The target was tRNA-uridine aminocarboxypropyltransferase from Alteromonas aestuariivivens.

Target sequence: MKLREYCLRCRYPRSTCVCDHISKLTSPVKLIILQHPDEVGQAKNTARLVALCCPQVQIFVGRNSDDFAQCRQITEKTEAGLIYPSAHSLPLEEHKESLPPKRAGALIFLDASWRKSRALWMANPWLHTLPQWHFARPPQSQYRIRHTRLKHSLSTIEAVAYTLAEGYQINSGPLLGALNALQSHWKGPKSHQR

Starting minibinder sequence: MSRRERERRYEYRRRELLEFAAEEIREFRERIREFRKALKSDKSSPEELEDKIEDLEDYIEDIRLARRLLKALRRIRKRR

All structures and binding outcomes described here were predicted by computer, and none was measured.

The first candidate replaced E with D at binder position 23, in helix 1, and scored above the starting design. E23 had only grazed target R118, whereas D23 formed a salt bridge with it. The shorter side chain probably placed its carboxylate better against the arginine. This became the working design.

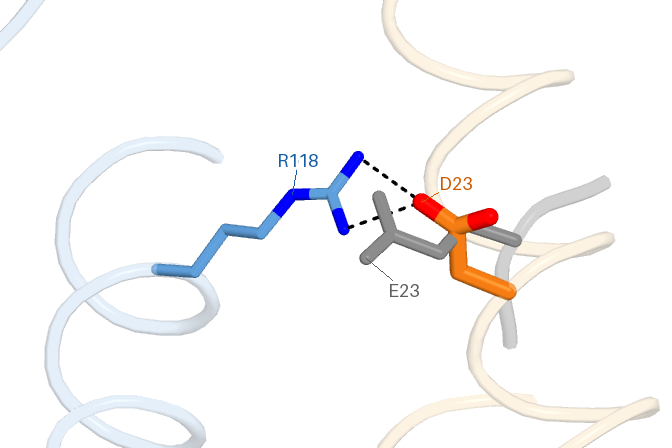
E to D at position 23 beside target R118, with the old side chain in gray, the new one in orange and target residues in blue. The close-ups each come from a single predicted structure, whose polar contacts are dashed; the text follows the consensus of the predictions, so the two can differ.

The next candidate combined F to Y at position 20 in helix 1 with K to Y at position 52 and Y to I at position 59 in helix 2. The modelled interface improved, and all three replacements were kept. Y20 still packed against target R118 and M122, though no longer A119. Y52 lightly touched target R149, and I59 preserved the packing on target R115. Binder E27 and D55 gained salt bridges to R115 and R149, respectively, while binder D58 and E61 lost theirs to target R115 and R63. No single replacement could be credited.

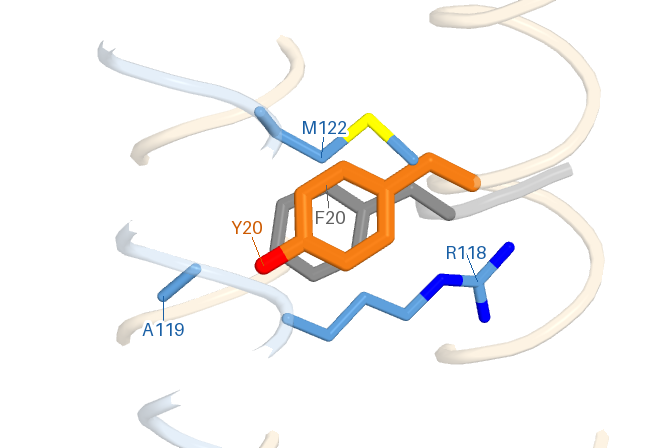
F to Y at position 20, with target R118, A119 and M122.

With E to Q at position 16 and E to D at position 27, both in helix 1, the candidate outperformed the working design in silico and took its place. Q16 lay against target M122 as E16 had, and D27 retained the salt bridge to target R115. These unchanged contacts did not explain the gain.

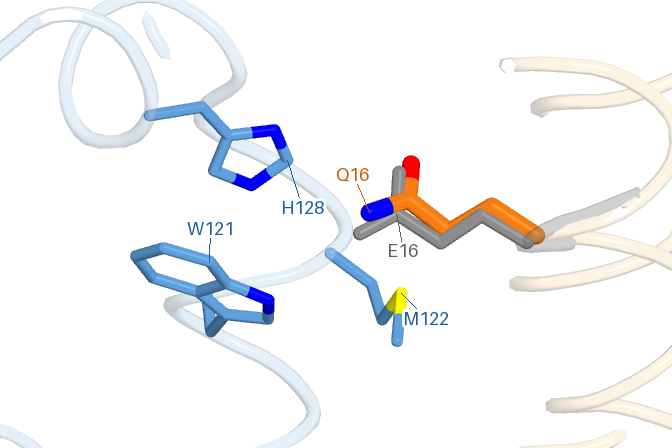
E to Q at position 16, with target W121, M122 and H128.

Replacing E with D at position 24, Y with M at position 52 and E with Q at position 61 was expected to reduce affinity greatly, and the set was dropped. The salt bridge from position 24 moved from target R115 to R118, and M52 only brushed target R149, where the tyrosine had packed. Neutral Q61 gave up the salt bridge to target K116, as did binder D62. Although binder D55 gained a bridge to R115, the weakened pairing with K116 may have outweighed it.

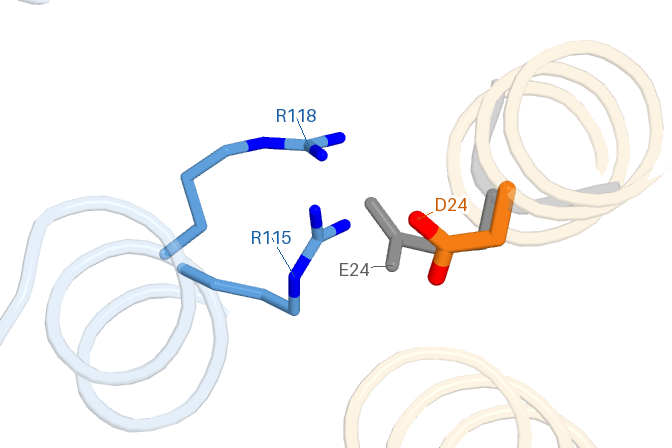
E to D at position 24, with target R115 and R118.

A candidate carrying I to S at position 32, D to E at position 55 and D to S at position 62 scored above the working design and was carried forward. Position 32 made no stable target contact in either form. In helix 2, the longer E55 bridged both target R115 and R149, where D55 had paired only with R149. S62 lost the aspartate's bridge to target K116 and most of its contact with R115, but binder D58 picked up a bridge to K116. The extra reach of E55 plausibly helped, though it was not tested alone.

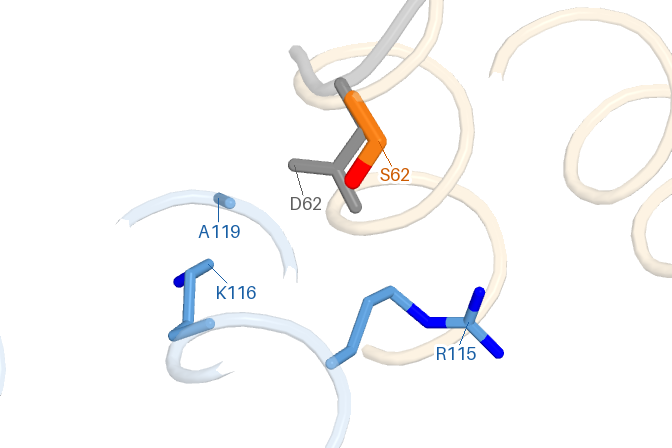
D to S at position 62, with target R115, K116 and A119.

Y to D at position 20 together with E to Y at position 61 made the modelled interface deteriorate sharply, and neither was kept. No reliable binding pose emerged. The pair removed an aromatic ring that had rested on target R118 and M122 and an acid that had paired with target K116, and either loss could have mattered.

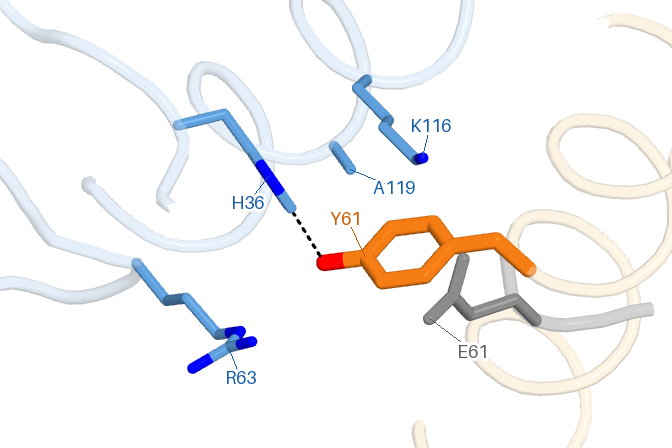
E to Y at position 61, with target H36, R63, K116 and A119.

The candidate with Q to L at position 16 and L to M at position 65 underperformed in silico and was set aside. L16 kept the glutamine's packing on target M122. In helix 2, L65 had covered target A119 and A123, but M65 reached only A119. Leucine may fit this small nonpolar patch better than the more flexible methionine.

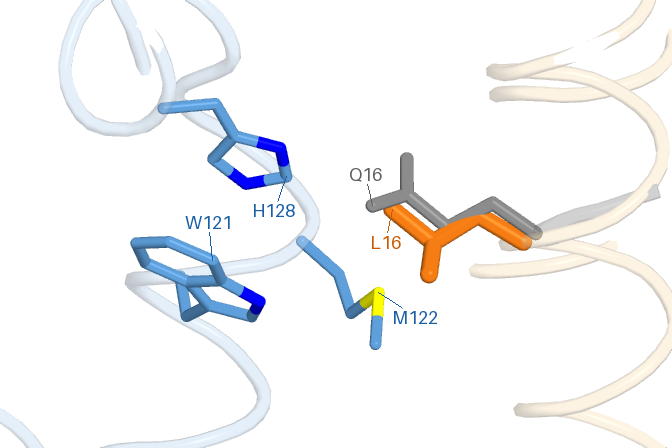
Q to L at position 16, with target W121, M122 and H128.

Three replacements in helix 2, Y to K at position 52, E to I at position 55 and D to K at position 58, scored far below the working design and were discarded. The complex could not be modelled with confidence. The original residues had packed on target R149 and formed salt bridges with target R115, K116 and R149. Removing two acids and adding two lysines probably turned attraction to this basic surface into repulsion.

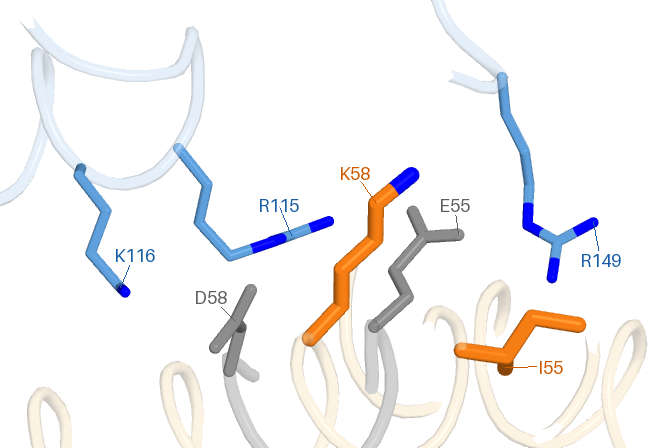
E to I at position 55 and D to K at position 58, laid onto the earlier design's pose, with target R115, K116 and R149.

When L to M at position 65 was paired with L to V at position 69, predicted affinity fell steeply, and the working design was retained. This time M65 touched both target A119 and A123. V69, however, lost the leucine's packing on target M122 and A123, suggesting that valine was too short to reach them. Binder E61 also lost its bridge to target K116.

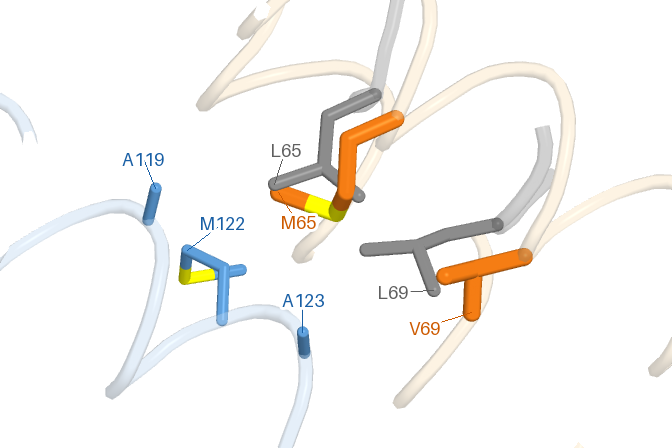
L to M at position 65 and L to V at position 69, with target A119, M122 and A123.

D to E at position 51 with I to M at position 59 scored about level with the working design and was not adopted. Either acid at position 51 barely reached target H147 and R149, and methionine packed on target R115 as isoleucine had. Binder E55 lost its bridge to R115 without an evident net cost, so that bridge may be dispensable.

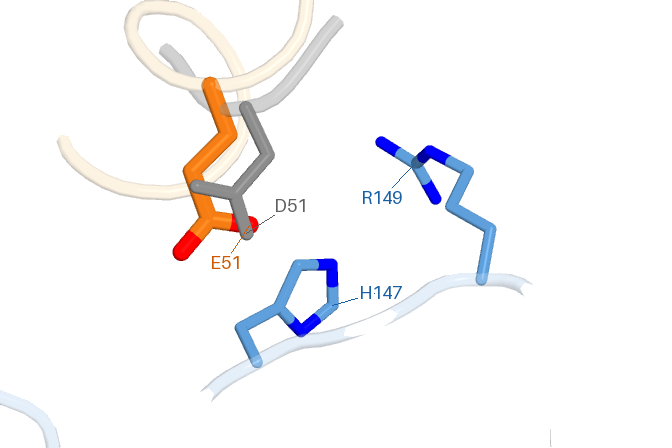
D to E at position 51, with target H147 and R149.

E to Q at position 47 and Y to W at position 52 left predicted affinity essentially unchanged and were not carried forward. Neither residue at position 47 held a contact with the target. W52 packed on target R149 as Y52 had, consistent with either aromatic ring providing a flat surface for the arginine.

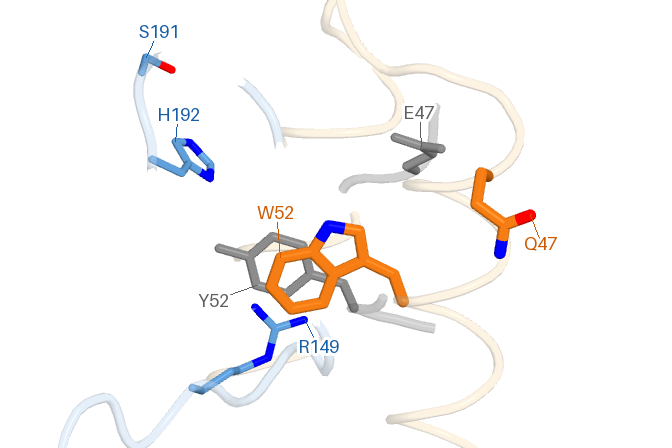
Y to W at position 52 and E to Q at position 47, with target R149, S191 and H192.

A single replacement in helix 2, E to D at position 48, performed much like the working design in silico, and the glutamate stayed. E48 had made marginal contact with target R149, and D48 made no lasting contact. This peripheral position appeared to contribute little.

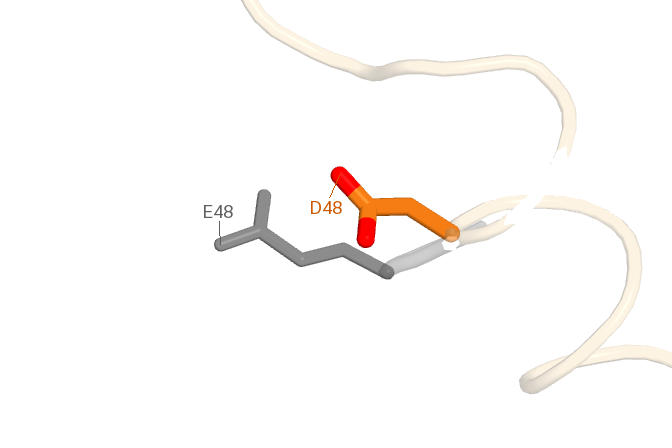
E to D at position 48, with no target residue near enough to be drawn.

The modelled interface deteriorated with L to V at position 17, D to E at position 23 and L to I at position 65, so the set was rejected. Position 17 only skimmed target M122 in either form. E23 kept the salt bridge to target R118 but lost the packing against it, in line with the earlier preference for aspartate. I65 left target A123 and scarcely touched A119, and binder E61 lost its bridge to target K116. Any of these losses could have contributed.

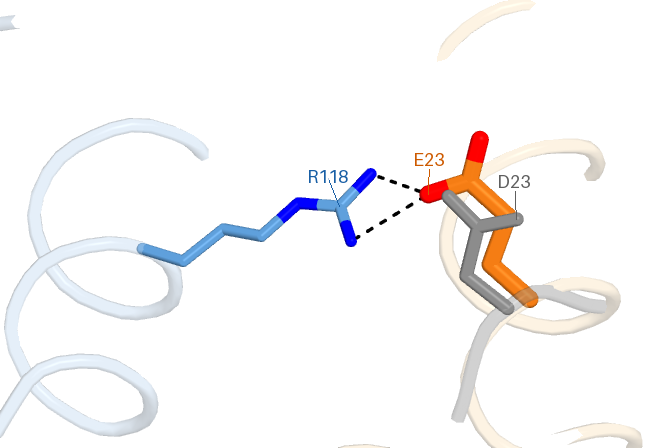
D to E at position 23, with target R118.

A candidate with E to D at position 55, E to K at position 61 and L to F at position 69 underperformed by a wide margin in silico and was not kept. D55 held target R149 but no longer bridged R115, while F69 preserved the packing on target M122 and A123. K61 made no stable contact, and binder D58 also came away from target K116. New contacts from binder Y12 and Q16 to target H128 did not compensate. Losing both salt bridges to K116 was a plausible cause.

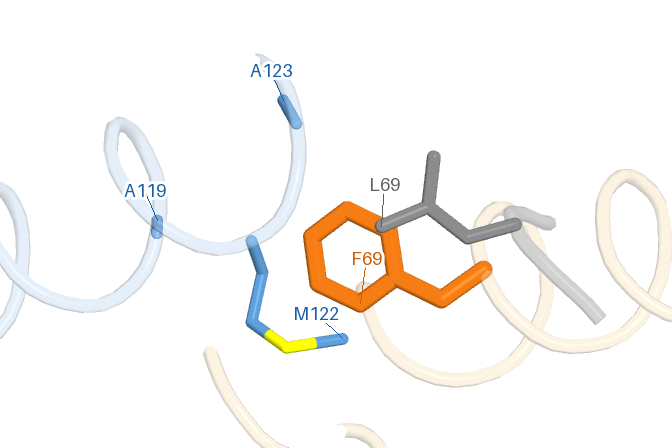
L to F at position 69, with target A119, M122 and A123.

R to K at position 13, D to P at position 27 and E to T at position 55 were together expected to reduce affinity severely, and were discarded. No dependable pose was obtained. R13 had hydrogen-bonded to the backbone of target M122 and packed on target P125. The other two replacements removed acids that had paired with target R115 and, for E55, R149. Proline may also have distorted helix 1.

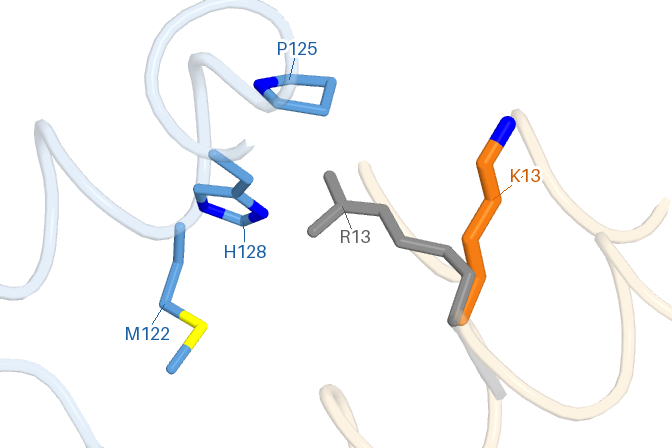
R to K at position 13, laid onto the earlier design's pose, with target M122, P125 and H128.

The best design overall came from the fifth candidate and carried the replacements accepted in the first, second, third and fifth. It scored far above the starting design, with a confidently predicted interface.

Final sequence: MSRRERERRYEYRRRQLLEYAADEIRDFRERSREFRKALKSDKSSPEELEDYIEELEDIIESIRLARRLLKALRRIRKRR

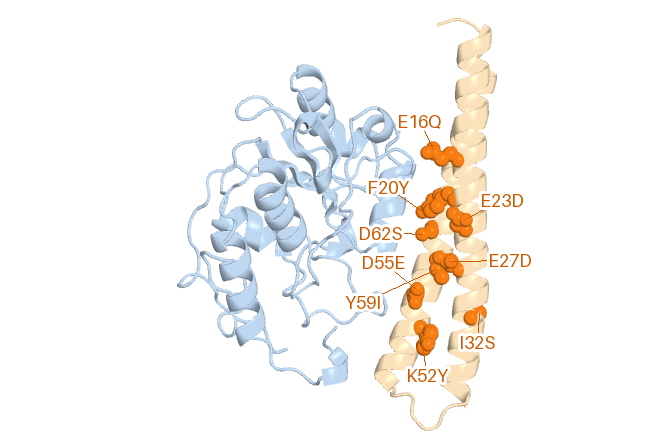
The final complex, with the target in pale blue, the binder in pale orange and side chains that differ from the start as orange spheres.

The predictions favored a binder that met the target's basic residues with acids: D23 for R118, E24 for R115 and R118, D27 for R115, E55 for R115 and R149, and D58 and E61 for K116. Every candidate that replaced E61 fared much worse, despite that residue's proximity to the like-charged target D38, though each also carried other replacements.

Around these salt bridges, the predictions favored tyrosine at position 20 against target R118 and M122, an aromatic ring at 52 against R149, and isoleucine or methionine at 59 against R115. Binder L65 and L69 covered the nonpolar patch of target A119, M122 and A123, while binder R13 and Q16 also engaged M122. Judging from combined replacements, the changes to avoid were lysine or neutral residues in place of the bridging acids at 27, 55, 58 and 61, loss of the ring at 20 or 52, and departures from leucine at 65 or 69.